The target is a bacterial PIN domain-containing protein.

Target sequence: MRVLIDTHVFIWWTSDVKKLSSRVHDLLLNPSTEAILSMVSIWEMQIKLSLGKLQFRTALSELVDDEINRNRIELLPLSLSHIYALSNLPNHHRDPFDRILIAQSMDEDLQILSIDEKFDAYGVKRLW

Starting nanobody, numbered sequentially along its chain: EVQLVESGGGLVQAGGSLRLSCVASGITFDFYFVAWYRQPPGNERDWVATILREYLFYADSVKGRFTVSRDNAKNTLYLQMNSLEPEDTATYYCWDKAQKIWGQGTLVTVSS

Structure prediction before any mutation:
Amino acid sequence: MRVLIDTHVFIWWTSDVKKLSSRVHDLLLNPSTEAILSMVSIWEMQIKLSLGKLQFRTALSELVDDEINRNRIELLPLSLSHIYALSNLPNHHRDPFDRILIAQSMDEDLQILSIDEKFDAYGVKRLW
Amino acid sequence: EVQLVESGGGLVQAGGSLRLSCVASGITFDFYFVAWYRQPPGNERDWVATILREYLFYADSVKGRFTVSRDNAKNTLYLQMNSLEPEDTATYYCWDKAQKIWGQGTLVTVSS
Repeated sequence: MRVLIDTHVFIWWTSDVKKLSSRVHDLLLNPSTEAILSMVSIWEMQIKLSLGKLQFRTALSELVDDEINRNRIELLPLSLSHIYALSNLPNHHRDPFDRILIAQSMDEDLQILSIDEKFDAYGVKRLW
Repeated sequence: EVQLVESGGGLVQAGGSLRLSCVASGITFDFYFVAWYRQPPGNERDWVATILREYLFYADSVKGRFTVSRDNAKNTLYLQMNSLEPEDTATYYCWDKAQKIWGQGTLVTVSS
């Protein structure tokens, strides 16, 4: 099962796993699950770190490298098709990072792990 | 060659205890993301317990009875199983996420 994880799921997965729902927790522990992290989420986290709105115990690059190499998380690059898919989104969100994650979820036909119920308005397959 | 080898299984009376071991060879065992699973006869593999970084997680069916641990010096993952019940009868497998490998399994049989 291939799933796109939103930025907060990654943050909680690496820093405070108790905030994950039991369903998301069980999915991420399942050996058959292919967890996908968007490069857009990494960009968002880098901005929040620079603004002092996010803190990690280690460098972000170290956390991401560990999850790729030791948890086998797959990175999803940003493509033109993801960007152009934004034109098909209704205006339910203002957060540009959430909007591009939703566009990627739809374009790649991926379920998305997110607590944010507002994602449902786009018709994406959200799991929590 | 990279391998995980489980041991410590056997026949035990209900209420008894067993300690399973999983030894990695061919690599340095990493405590980042490792787990125990079990496969009851005629069923699918079920998750039992996980070490994820510093976190320990347990399936609801084993909480309070099982303890997962690791000894880095021995390159070994452990599962201490207490208050065993017949429903715990299964082949137990260790799993390492980084290498995407399973052990061969060790059979645990719990009699009434």

All structures and binding outcomes here are computed predictions, not measurements.

## Phe33Met

Q: Binder Phe33, in CDR1, rests against target Trp13, Leu29 and Asn71. Which way, if any, does Phe33Met move predicted binding?

A: There is no appreciable change, so the starting design remains the baseline. Methionine loses the Asn71 contact but keeps Trp13 and Leu29, suggesting that another sizeable hydrophobic side chain can serve here.

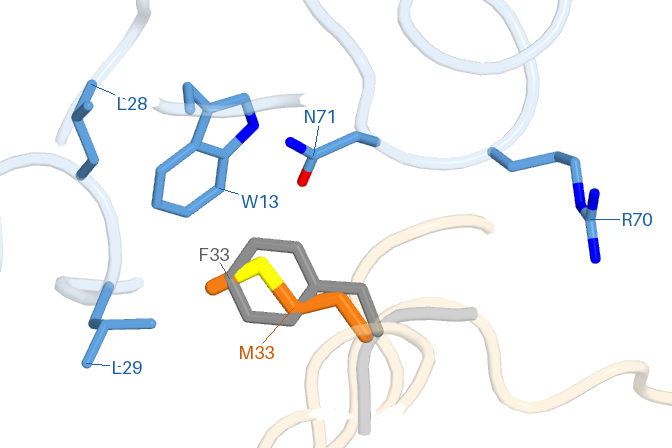
Phe33Met beside target Trp13, Leu29 and Asn71, with the old side chain gray, the new one orange and target residues blue. These views use one predicted model apiece and draw its polar contacts as dashes; the description keeps to bonds found in a majority of the models.

## Leu52His

Q: Binder Leu52, in CDR2, touches target Trp13. Is Leu52His predicted to be affinity-enhancing, affinity-reducing or affinity-neutral?

A: Affinity-enhancing in the model, and it becomes the baseline. Histidine keeps the Trp13 contact and adds a hydrogen bond to target Glu67, which may explain the gain. Binder Arg53 meanwhile loses its Glu67 salt bridge and shifts its hydrogen bond from the backbone of target Trp13 to that of Thr14.

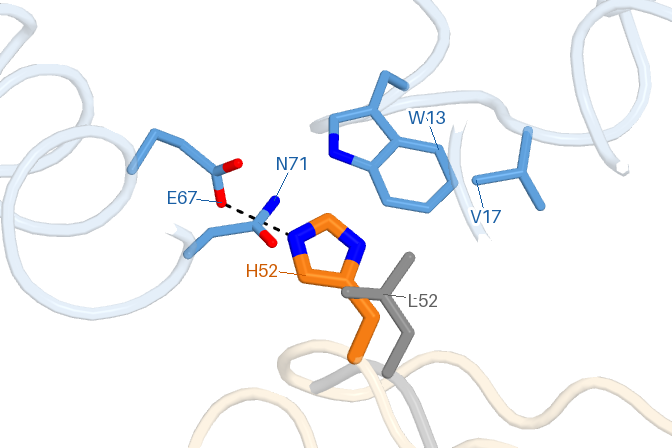
Leu52His with target Trp13, Val17, Glu67 and Asn71.

## Tyr32Asp + Tyr55Gly

Q: Binder Tyr32, in CDR1, lies against the target's helical residues Asp66, Glu67, Arg70 and Asn71 and hydrogen-bonds to Glu67. Binder Tyr55, in CDR2, touches target Ser15 and Val17 and hydrogen-bonds to the Ser15 backbone. Is predicted binding stronger or weaker with Tyr32Asp + Tyr55Gly?

A: Far weaker, with no reliable bound arrangement predicted. Losing both rings and placing a negative charge near target acids could each contribute.

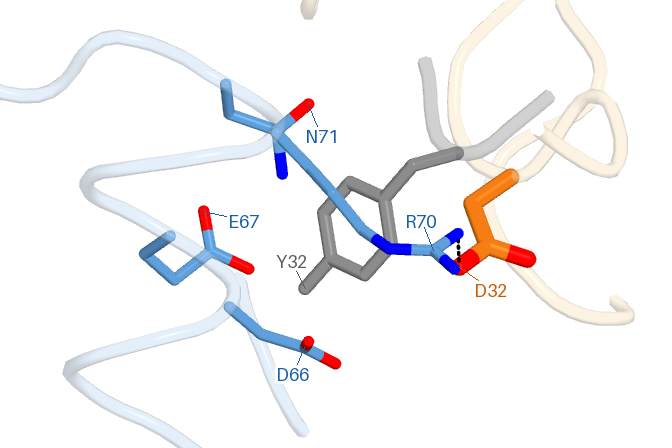
Tyr32Asp with target Asp66, Glu67, Arg70 and Asn71.

## Tyr32Asn + Arg53Asn

Q: Binder Tyr32 covers the target helix around Glu67, while binder Arg53 hydrogen-bonds to the target's Thr14 backbone. Does Tyr32Asn + Arg53Asn hurt binding?

A: Yes, predicted binding suffers greatly, and the mutant cannot be placed with confidence. Asparagine may be too small to substitute for the ring, though the pair does not isolate either replacement.

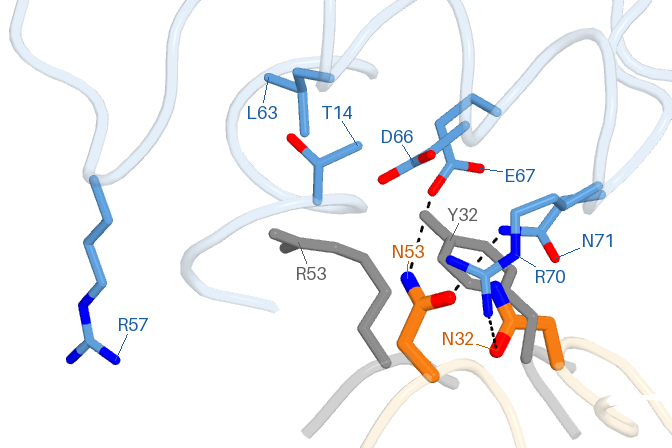
Tyr32Asn + Arg53Asn with target Thr14, Arg57, Glu67 and Arg70.

## Tyr32Arg

Q: Binder Tyr32 touches acidic Asp66 and Glu67 and basic Arg70 on the target. Is Tyr32Arg worth pursuing?

A: No, it is predicted to bind far worse, and its contacts are uncertain. A positive charge apparently cannot make up for tyrosine's fit on this mixed-charge surface.

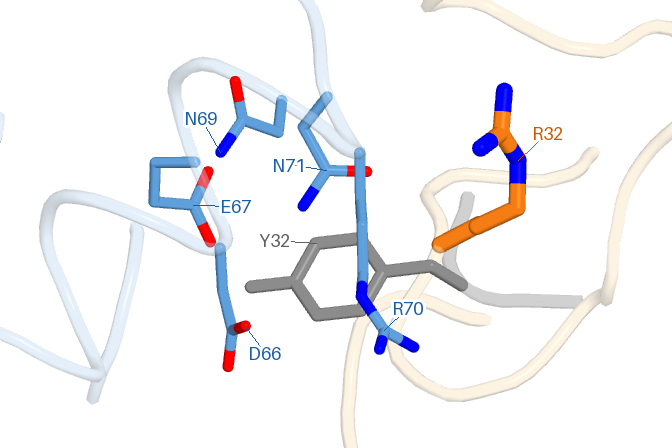
Tyr32Arg with target Asp66, Glu67, Asn69 and Arg70.

## Tyr32His

Q: Binder Tyr32 spans target Asp66, Glu67, Arg70 and Asn71. In which direction, if any, does Tyr32His shift binding?

A: Predicted binding deteriorates sharply. Histidine touches and hydrogen-bonds to Arg70 but loses the other contacts, including the Glu67 hydrogen bond. Its smaller ring probably lacks tyrosine's reach.

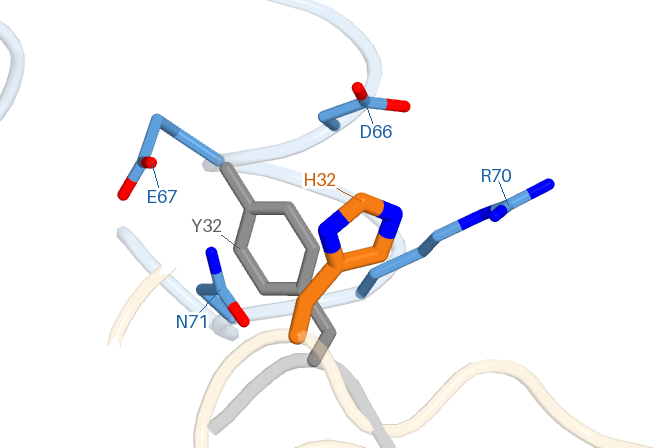
Tyr32His with target Asp66, Glu67, Arg70 and Asn71.

## Arg53Val

Q: Binder Arg53, in CDR2, hydrogen-bonds to the backbone of target Thr14. Does Arg53Val enhance affinity, reduce it or leave it alone?

A: It is predicted to be affinity-neutral and is not kept. Valine only grazes target Glu67, so the arginine's bond seems dispensable. This points to position 32 as the likelier problem in Tyr32Asn + Arg53Asn.

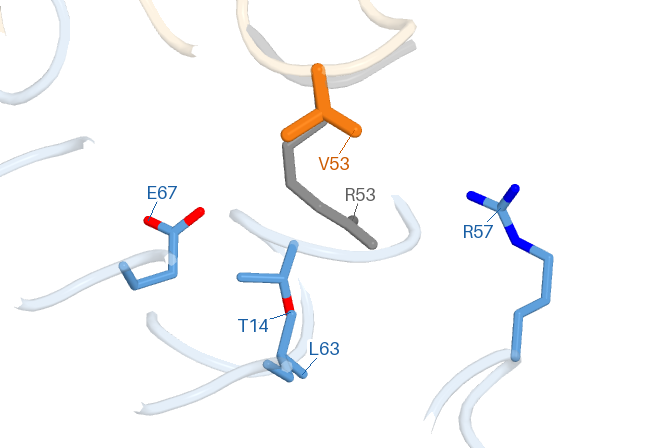
Arg53Val with target Thr14, Arg57, Leu63 and Glu67.

## Tyr32Gln

Q: Binder Tyr32 offers the target helix a ring and a hydrogen bond to Glu67. Is binding stronger or weaker with Tyr32Gln?

A: Far weaker in the prediction, which yields no dependable complex. Glutamine can form hydrogen bonds, so that ability alone seems insufficient without the broad, rigid ring.

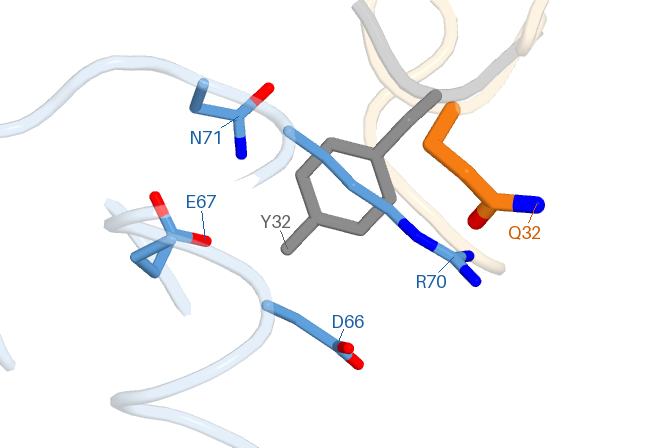
Tyr32Gln with target Asp66, Glu67, Arg70 and Asn71.

## Gln99Asn

Q: Binder Gln99, in CDR3, only brushes target Arg72. Does Gln99Asn hurt binding?

A: No, predicted binding is essentially unchanged, and the baseline stays. Asparagine makes the same glancing contact, suggesting that this side chain contributes little.

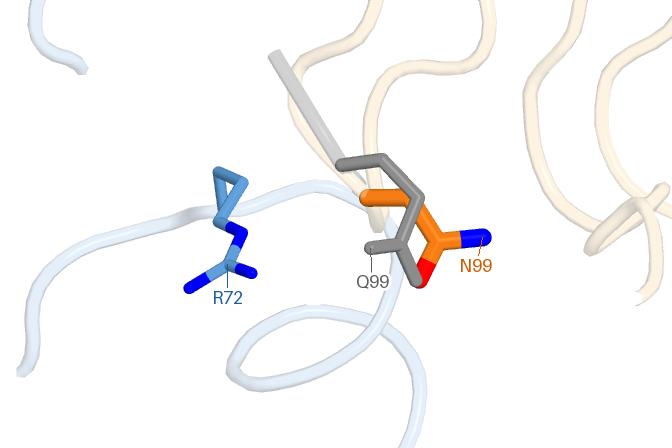
Gln99Asn with target Arg72.

## Ala98His

Q: Binder Ala98, in CDR3, sits against target Arg70 and hydrogen-bonds through its backbone to target Arg72. Is Ala98His worth pursuing?

A: No, it is predicted to bind worse. Histidine keeps both interactions, so the local contacts do not explain the decline. Elsewhere, binder Tyr55 and Phe57 lose target Val17 and Leu29 respectively, but that also happens with the neutral Gln99Asn.

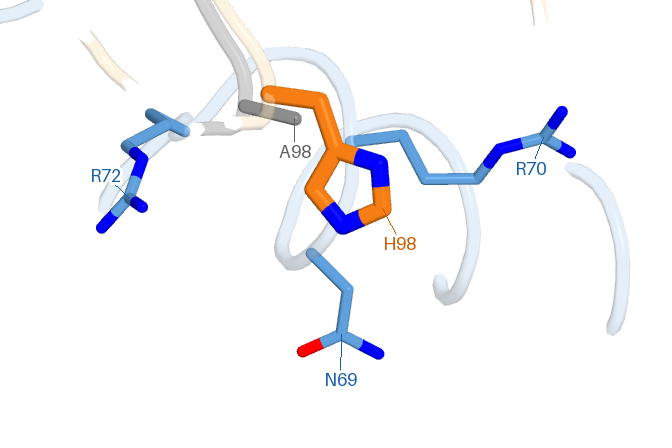
Ala98His with target Asn69, Arg70 and Arg72.

## Tyr32Thr

Q: Binder Tyr32 lies along the target helix and bonds to Glu67. Which way, if any, does binding move with Tyr32Thr?

A: Steeply downward in the model, leaving no trustworthy placement. Threonine retains a hydroxyl, but its short, branched side chain probably cannot cover the same surface.

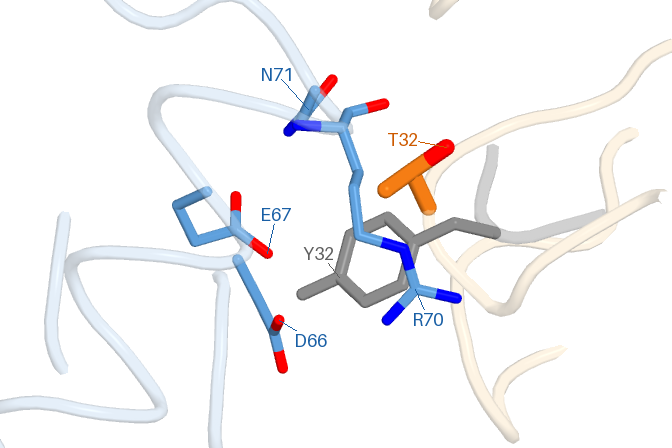
Tyr32Thr laid onto the baseline's pose, with target Asp66, Glu67, Arg70 and Asn71.

## Phe29Asp + His52Tyr

Q: Binder Phe29, in CDR1, has no persistent target contact, while binder His52 touches target Trp13 and hydrogen-bonds to Glu67. Is Phe29Asp + His52Tyr affinity-enhancing, affinity-reducing or affinity-neutral?

A: It is predicted to enhance affinity, and both replacements enter the baseline. Tyr52 both packs against and hydrogen-bonds to target Trp13 and Glu67, while Asp29 just grazes target Arg70. Binder Phe57 gains contact with Trp13, and binder Asp30 loses its salt bridge to Arg70. Tyrosine's fuller fit is a plausible cause, but neither replacement is tested alone.

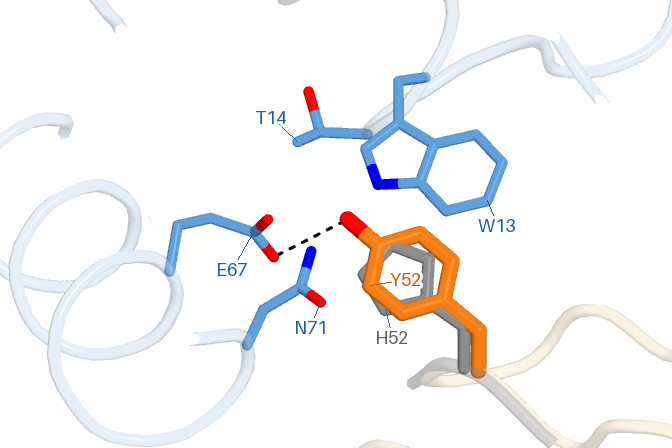
His52Tyr with target Trp13, Thr14, Glu67 and Asn71.

## Tyr52Gln + Lys97Arg

Q: Binder Tyr52 bridges target Trp13 and Glu67. Binder Lys97, in CDR3, hydrogen-bonds to the side chain and backbone of target Asn71 and leans on Arg72. Is binding stronger or weaker with Tyr52Gln + Lys97Arg?

A: Far weaker, as modelled. Gln52 loses the hydrogen bond to Trp13 and the packing against Glu67. Arg97 keeps the Asn71 bonds and reaches the backbone of target Thr33, but leaves Arg72. Poorer packing at either site may outweigh the added bond.

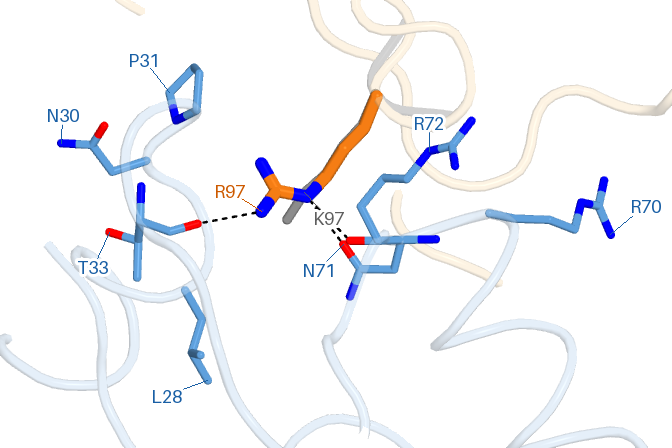
Lys97Arg with target Thr33, Asn71 and Arg72.

## Tyr52Val + Phe57Tyr

Q: In the binder's CDR2, Tyr52 engages target Trp13 and Glu67, and Phe57 nestles among target Trp13, Val17, His25 and Leu29. Does Tyr52Val + Phe57Tyr hurt binding?

A: Yes, the predicted loss is large. Val52 touches only Trp13. Tyr57 gains a hydrogen bond to His25 but loses Trp13 and Val17, and binder Trp47 and Thr50 lose Leu29. Valine may be too short, or the new hydroxyl may disturb a mostly hydrophobic patch.

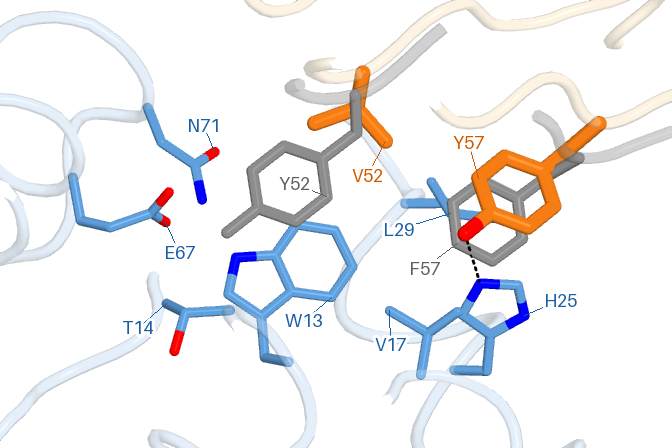
Tyr52Val + Phe57Tyr with target Trp13, Val17, His25, Leu29 and Glu67.

## Phe33Ser + Ala98Glu

Q: Binder Phe33 now contacts target Leu29 and Asn71, and binder Ala98 meets target Arg70 and Arg72. Is Phe33Ser + Ala98Glu worth pursuing?

A: No, it is expected to bind far worse, and no convincing complex emerges. Serine removes hydrophobic bulk, and glutamate may fit poorly despite the nearby arginines. Their effects cannot be separated.

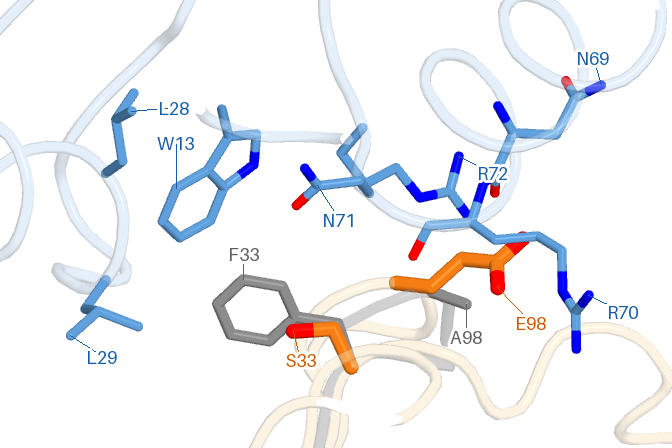
Phe33Ser + Ala98Glu laid onto the baseline's pose, with target Leu29, Arg70, Asn71 and Arg72.

## Phe33Ala + Tyr52Phe

Q: Binder Phe33 touches target Leu29 and Asn71, and binder Tyr52 hydrogen-bonds to target Trp13 and Glu67. In which direction, if any, does Phe33Ala + Tyr52Phe shift binding?

A: Predicted binding deteriorates greatly. Ala33 merely skims target Arg70 and Asn71. Phe52, lacking the hydroxyl, keeps only its packing against Trp13. The lost bulk, the lost hydrogen bonds or both could be responsible.

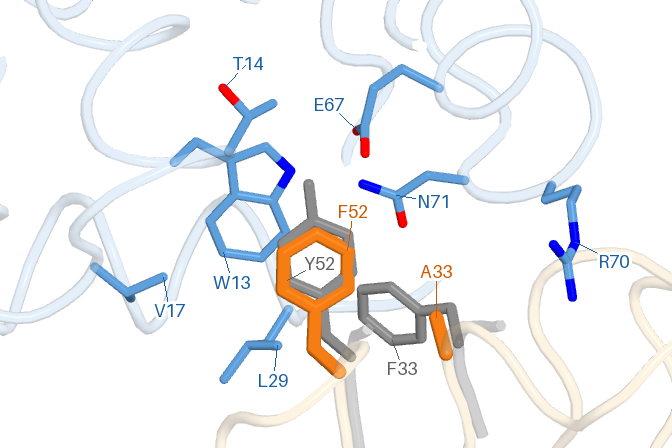
Phe33Ala + Tyr52Phe with target Trp13, Leu29, Glu67, Arg70 and Asn71.

## What the predictions favor

The best design carries Phe29Asp + Leu52Tyr relative to the start. It is predicted to bind far better, with a confidently modelled interface.

Final sequence: EVQLVESGGGLVQAGGSLRLSCVASGITDDFYFVAWYRQPPGNERDWVATIYREYLFYADSVKGRFTVSRDNAKNTLYLQMNSLEPEDTATYYCWDKAQKIWGQGTLVTVSS

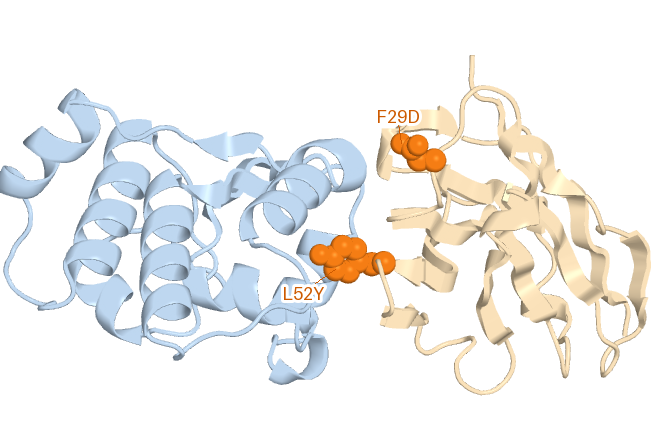
The whole final complex, with the target pale blue, the binder pale orange and side chains that differ from the start as orange spheres.

The predictions most clearly favor tyrosine at binder position 32, where it covers the target helix and hydrogen-bonds to Glu67. They also favor a ring that can hydrogen-bond at position 52, between target Trp13 and Glu67. Histidine improves on leucine there, and tyrosine, accompanied by Asp29, does better still.

Around target Leu29, the preference appears to be for hydrophobic bulk: phenylalanine or methionine at binder position 33, and phenylalanine at 57. Beside target Arg70, Asn71 and Arg72, the best design keeps the hydrogen-bonding Lys97 and the small Ala98. The evidence for positions 57 and 97 comes only from paired replacements. Binder positions 53 and 99 look more tolerant, accepting valine and asparagine respectively.

The predictions argue against replacing Tyr32 or enlarging Ala98 and, less directly, against shrinking Phe33 or stripping Tyr52 of its ring or hydroxyl. They also discourage giving up broad packing for a new hydrogen bond.